Student: The target is a VapC family toxin from a type II toxin-antitoxin system of Isoptericola, possibly one domain of it: MTAVVDASILAEYLVGSDAGMTARRHFAAHDSDLHAPDHAFIEVMTVLRGWDLGGHVPSARLGSALEDLSIVPLRRWPVDRLRGRIWALRQNISAYDAGYIALAEQLDASLLTADRHLERAAERFSPCAVELIAASTGR

The starting minibinder is: MELTEEEFVKKLKKELGMLSNMARVLYEAIQNPKVREKFEEKFGDIPLSSKGRSAEEVLEFADEIVK

Computed backbone of the complex, before any changes:
């Protein structure tokens, strides 16, 4: 029922790309019960910045995406309570990626991502359900 | 009186809580008169009011008729 979203899919959603529209339908299937660790917000801004610098998304859409980040009904979680699981995964998974996985495990949630590397890491090292949505921005 | 894209986006955000860029995608779709006609037939007005509607209902209909 519950979903954890990472920065890749959240950014697609906020800019309204084809992957973002697919994400919208997946979110509805989870009753729009969306969760993310606090560091997702910095990572979303990093993704949007990269798209701006690369000329992949019109500036007006990026501005709107940044503004709408504050109103997405997304529950934010401090990462300090995830530290033990993040540390346990350290040999194979970056702390940023492990934060998403650890939160999905804690909430018994599906992890939704457009990042194939995160999807493969979760499948290999975690029992959490993972849904990959193919990225459509930044190609 | 025809709304600009930004006026349309602001109204849908205010009336339906629709994310701005979802509203932009919808605005682009309804520039096609055949798509616009179907929307007006289903919902009765553009921009849409909040009465009896949700952003998801509107976007689901858009998915159906754009394809």

Where do they meet?

Tutor: The site is mostly helical, around target Y13 to R25 and R61 to I71. Binder helix 2 and the loop before it lie across Y13, M21, R61 and D68, while helix 4 faces the target's R24 and R25. All structures and outcomes here are computed, not measured.

Student: Binder E15, in helix 1, has no steady target contact. Does E15D strengthen or weaken the complex?

Tutor: Neither, by prediction. The shorter aspartate keeps the charge and also stays clear of the target. The starting design remains the running best.

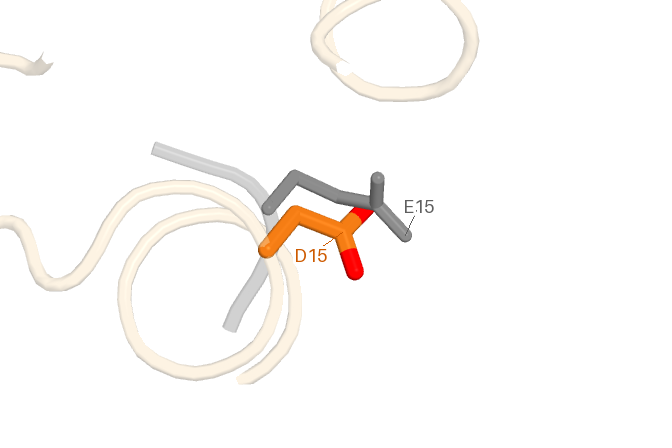
E15D, with no target residue close enough to draw; in close-ups the old side chain is gray, the new one orange and target residues blue. Only one of the repeated predictions is pictured each time, with dashes for its possible hydrogen bonds; the discussion ignores those that don't recur across predictions.

Student: Binder S20, in helix 2, hydrogen-bonds to target D68 through its backbone and side chain. Does S20N loosen or tighten the grip?

Tutor: The predicted grip is far weaker, with no reliable placement for the binder. Asparagine can hydrogen-bond too, so its extra bulk is the likelier problem.

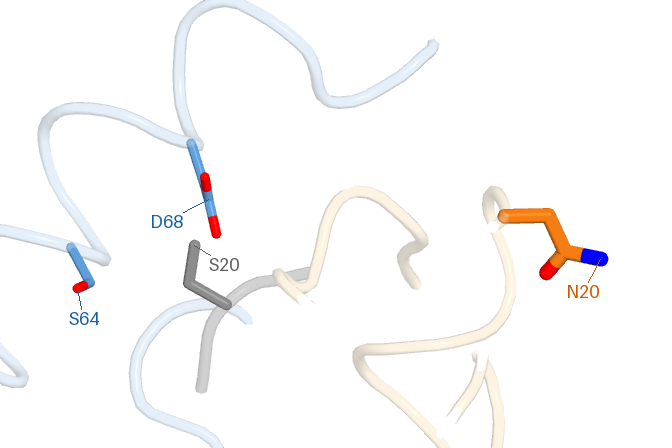
S20N laid onto the earlier design's pose, with target S64 and D68.

Student: Binder R24, also in helix 2, hydrogen-bonds to target S64. Would the R24M mutant bind less well than the running best?

Tutor: Yes, it is predicted to bind far less well, and its position becomes uncertain. Methionine is long and flexible but lacks the donor groups that probably hold S64.

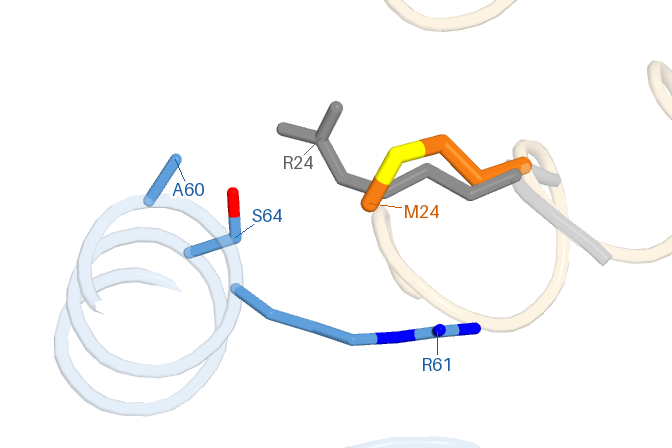
R24M with target A60, R61 and S64.

Student: Binder N21 hydrogen-bonds to the backbone of target L14 and R61 and rests against V15 and R61. Tell me if N21Y compromises binding.

Tutor: Predicted binding is badly compromised, and no convincing complex emerges. A compact amide can reach backbone groups in a narrow space where a tyrosine ring presumably cannot fit.

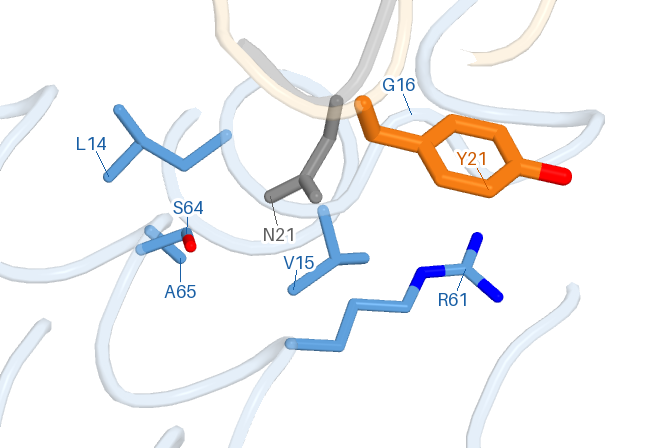
N21Y with target L14, V15, R61 and neighboring residues.

Student: Binder L19, in the loop, nestles against target Y13, D68 and I71. Does L19A, paired with R24Q at the binder's link to target S64, strengthen or weaken the complex?

Tutor: It weakens the modelled complex greatly, leaving its arrangement in doubt. Alanine covers less hydrophobic surface and glutamine has less reach than arginine, but I cannot apportion the loss.

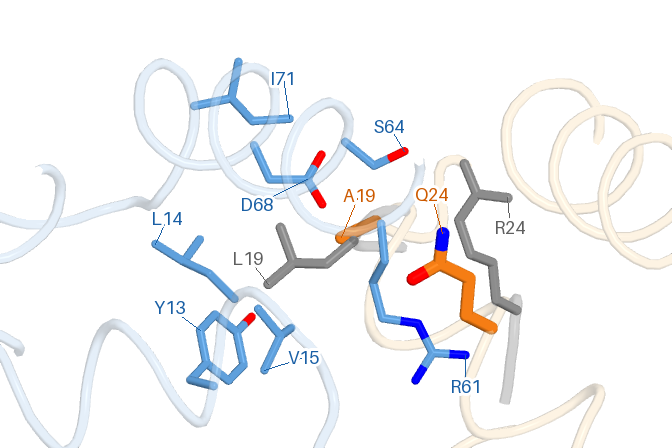
L19A and R24Q with target Y13, S64, D68 and I71 among the surrounding residues.

Student: Binder E60, in helix 4, only grazes target R24. Do E60W and R24W, again at the binder's S64 contact, loosen or tighten the grip?

Tutor: The computed grip is much looser, without a dependable pose. Either bulky ring could be responsible, though every mutant lacking the binder's R24 has fared badly.

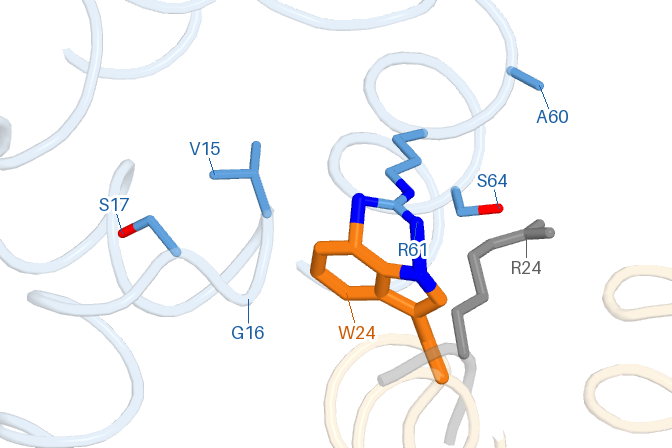
R24W with target A60, R61, S64 and nearby residues.

Student: Binder E28 forms a salt bridge with target R61, and binder E56 with target R24. Would the E28P, E56V mutant bind less well?

Tutor: Yes, less well, the prediction says. P28 has no steady contact, and V56 merely brushes target R24, A28 and S32. Both salt bridges go, and proline may disturb helix 2, so the cause is unresolved.

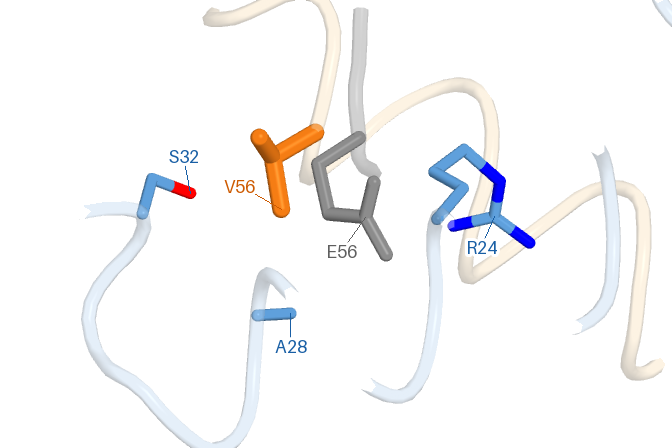
E56V with target R24, A28 and S32.

Student: Binder L59, in helix 4, lies against target R24. Tell me if L59Q compromises binding.

Tutor: Yes, predicted binding suffers, and the binder finds no trustworthy pose. Arginine has a hydrocarbon stem, which leucine probably covers better than a polar amide does.

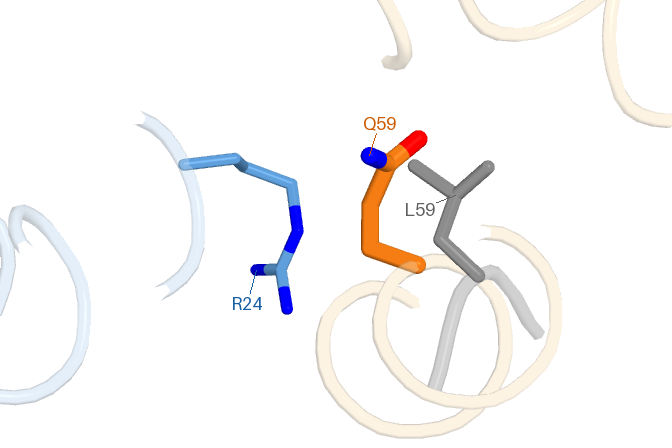
L59Q with target R24.

Student: Binder E60 just skims target R24, and K67, at the binder's end, has no steady contact. Does E60S with K67Q strengthen or weaken the complex?

Tutor: It strengthens the predicted complex, and both mutations enter the running best. S60 still only skims target R24 and Q67 stays clear, so the contacts explain neither the gain nor which mutation supplies it.

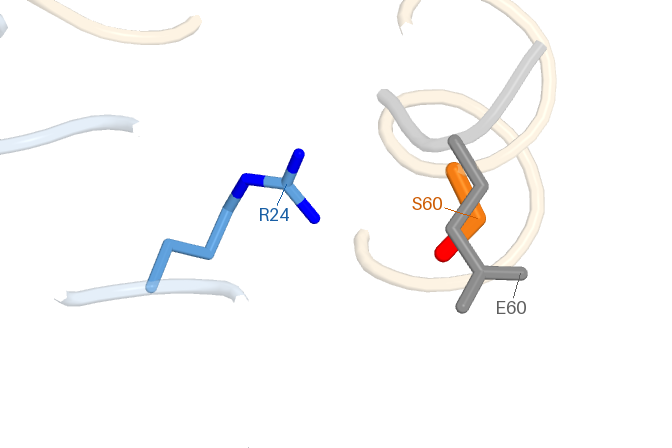
E60S with target R24.

Student: Binder M22, in helix 2, sits against target Y13, M21 and R24. Does M22H loosen or tighten the grip?

Tutor: It tightens the modelled grip and is carried forward. Histidine keeps those contacts and adds a hydrogen bond to the backbone of target Y13, so its ring seems to supply both packing and a polar anchor. The gain comes even though binder E28 loses its salt bridge to target R61.

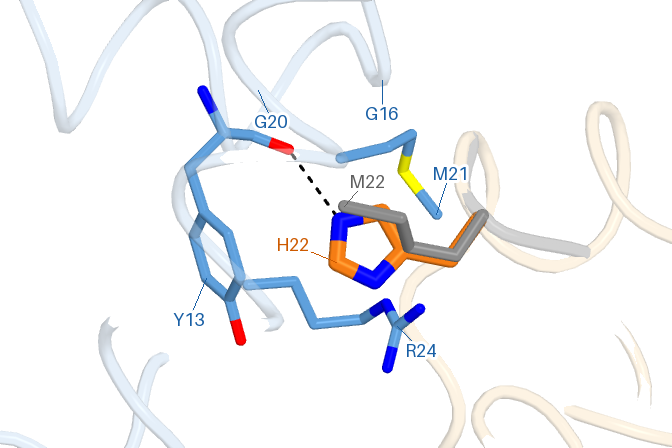
M22H with target Y13, M21, R24 and nearby glycines.

Student: Back to binder L59, resting on target R24. Would L59D bind less well than the running best?

Tutor: Yes, far less well in the prediction. D59 still lies against target R24 and gains a salt bridge and a backbone hydrogen bond to it. Binder H22 and D63 add contacts with that arginine, and binder V66 meets target M21. However, the salt bridges from binder E56 to target R24 and binder D63 to target R25 disappear. The new charge may rearrange an already acidic face while giving up leucine's hydrophobic cover.

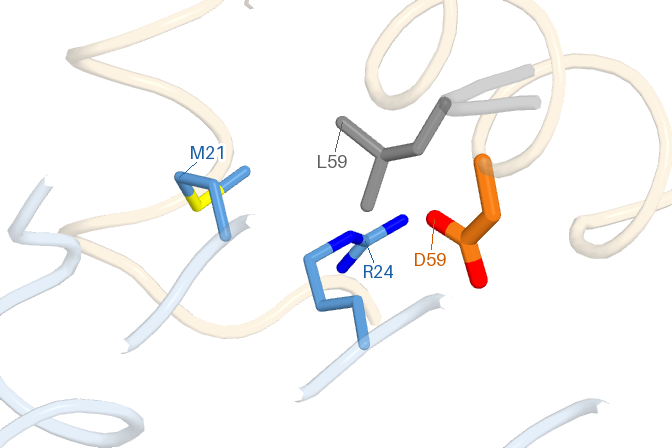
L59D with target M21 and R24.

Student: Binder S60 is at the fringe of target R24. Tell me if S60A compromises binding.

Tutor: No, predicted binding is intact, at about the same level. Alanine makes the same glancing contact, which suggests the hydroxyl matters little. The running best keeps serine.

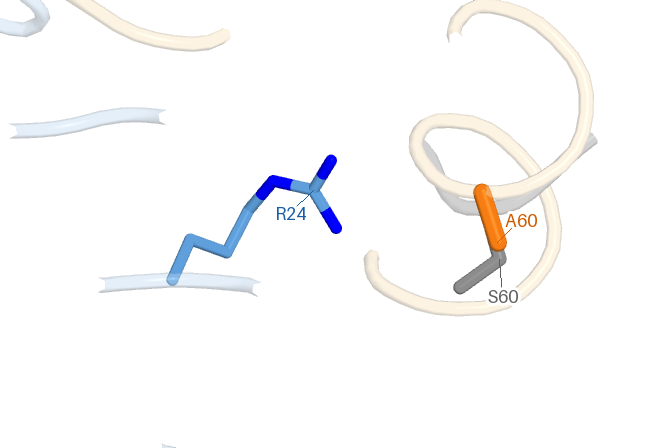
S60A with target R24.

Student: Binder H22 hydrogen-bonds to the target's Y13 backbone and presses on Y13, M21 and R24. Does H22Q strengthen or weaken the complex?

Tutor: It weakens the computed complex. Glutamine loses the hydrogen bond and hardly reaches those residues. Polarity alone seems insufficient: methionine packs, histidine packs and bonds, and glutamine does neither well.

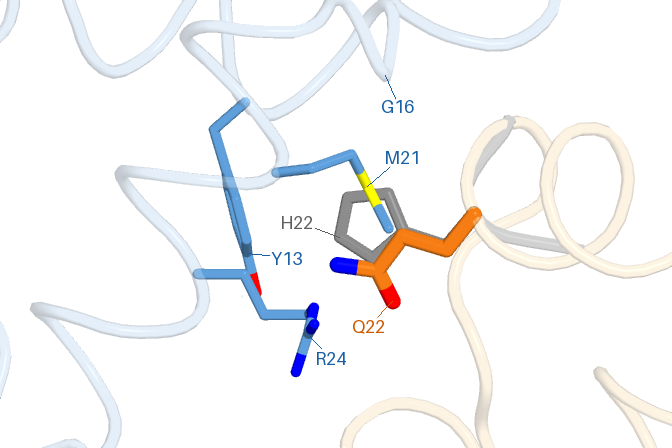
H22Q with target Y13, M21 and R24.

Student: Binder L19 still covers target Y13, D68 and I71. Does L19D loosen or tighten the grip?

Tutor: It is predicted to loosen it greatly. Aspartate sits against target D68, bringing like charges together, and no longer packs with Y13 or I71. Repulsion and lost hydrophobic contact probably both count, the latter fitting the earlier mutant containing L19A too.

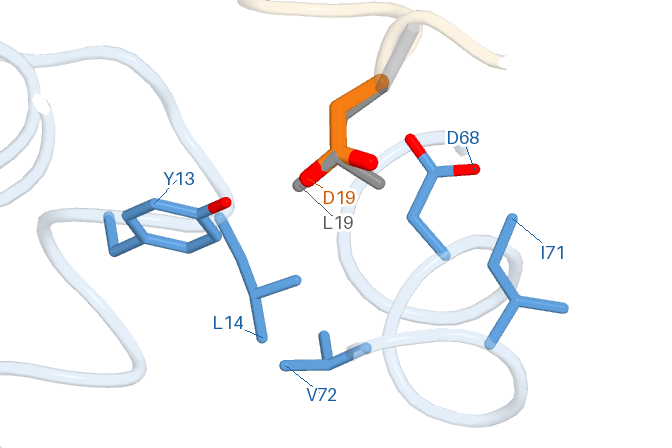
L19D with target Y13, D68, I71 and their neighbors.

Student: Binder D63 forms salt bridges with target R24 and R25, and binder S60 grazes that R24. Would the S60V, D63E mutant bind less well?

Tutor: Yes, less well, according to the prediction. E63 keeps the salt bridges and V60 remains marginal, while target M21 gains contact with binder L59 and loses binder V25. The longer acid or the branched valine may shift the helices, but neither is isolated.

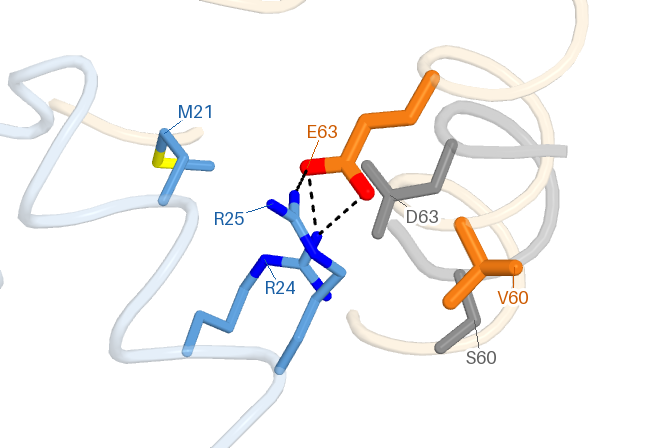
D63E and S60V with target M21, R24 and R25.

Student: Tell me if L59Y, replacing the binder's leucine against target R24, compromises binding.

Tutor: Yes, severely, in the model. Tyrosine touches both target M21 and R24, but binder H22 loses its packing with that R24, and binder V25 with M21. The ring appears to crowd out its neighbors. With glutamine and aspartate also worse, the position seems to need a hydrophobic side chain of moderate size.

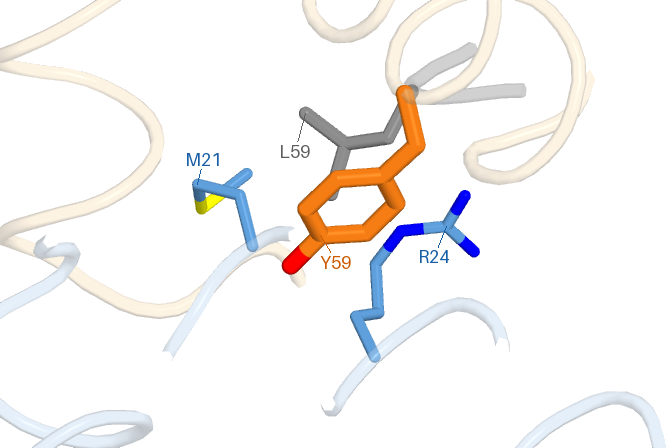
L59Y with target M21 and R24.

Student: Binder S20 still hydrogen-bonds to target D68 by backbone and side chain, and T or S at loop position 54 is the other question, since binder S54 has no steady contact. Does S20A with S54T strengthen or weaken the complex?

Tutor: It strengthens the predicted complex, and both mutations join the running best. A20 keeps only the backbone bond to target D68, and T54 has no steady contact. The hydroxyl at 20 looks dispensable, and together with S20N this suggests that small size matters more. Alanine also favors helices, but either mutation could account for the gain.

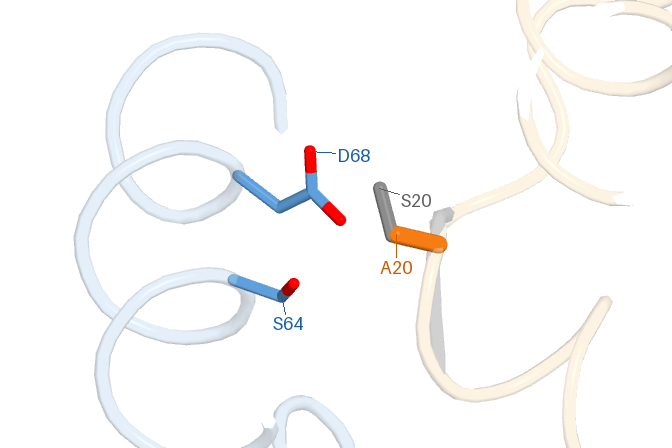
S20A with target S64 and D68.

Student: Binder L48, in a loop, makes no lasting target contact. Does L48I loosen or tighten the grip?

Tutor: Neither, the predicted grip is essentially unchanged. Isoleucine is similarly hydrophobic and also stays off the target. Leucine is retained.

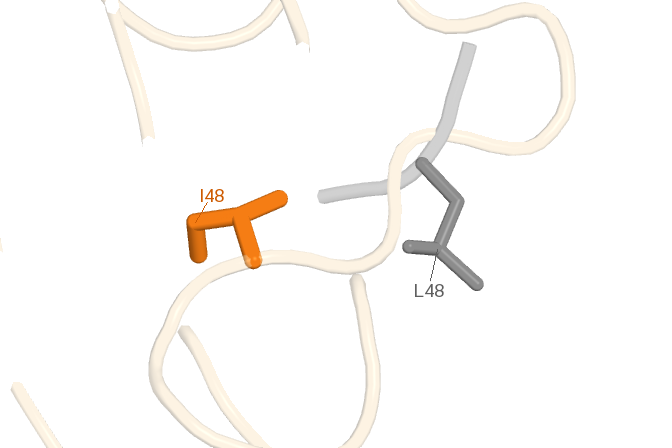
L48I with the old binder laid onto the new pose and no target residue close enough to draw.

Student: Binder V58, in helix 4, has no steady contact, and S60 skims target R24. Would the V58I, S60E mutant bind less well than the running best?

Tutor: Yes, it is expected to bind less well. I58 stays off the target and E60 only grazes R24, so the contacts offer no explanation. The result fits a preference for a small residue at 60, though V58I could be responsible.

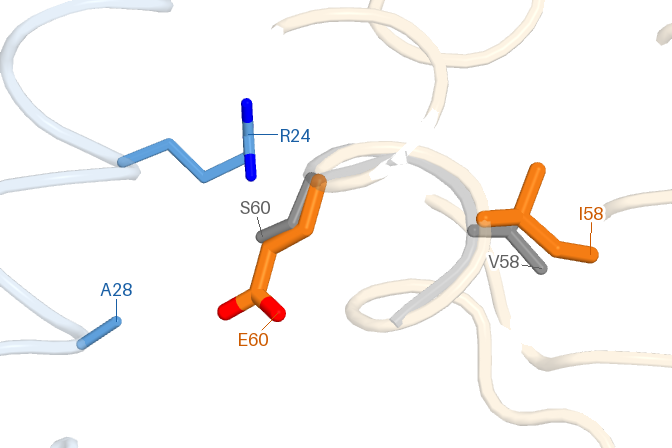
S60E and V58I with target R24 and A28.

Student: Which design is best overall?

Tutor: The one carrying S20A, M22H, S54T, E60S and K67Q: MELTEEEFVKKLKKELGMLANHARVLYEAIQNPKVREKFEEKFGDIPLSSKGRTAEEVLSFADEIVQ

It is predicted to bind far better than the start, with a confidently modelled interface.

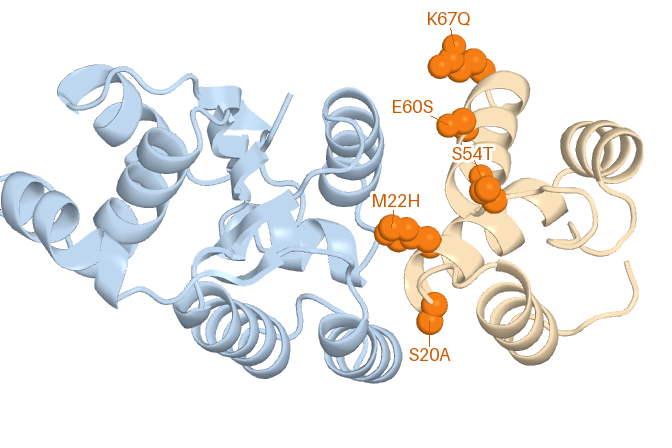
The whole final complex, with the target pale blue, the binder pale orange and side chains that differ from the start as orange spheres.

Student: What does this target want from a binder?

Tutor: The predictions favor a closely fitted helix 2 and preceding loop. That means hydrophobic L19 against target Y13 and I71, a small residue at 20 with its backbone bonded to target D68, compact N21 reaching the target's L14 and R61 backbone, H22 packing and bonding at target Y13, and arginine at 24 for target S64. Binder K13 also pairs with target D68 and binder V25 rests on target G16 and M21, though neither is tested by mutation.

On helix 4, they favor leucine at 59 against target R24, flanked by the acids E56 and D63 for the target's R24 and R25, with serine or alanine at 60. They argue against bulk at binder positions 20, 21 and 59, an acid at 19, a polar residue at 59, glutamine at 22, and giving up the binder's R24.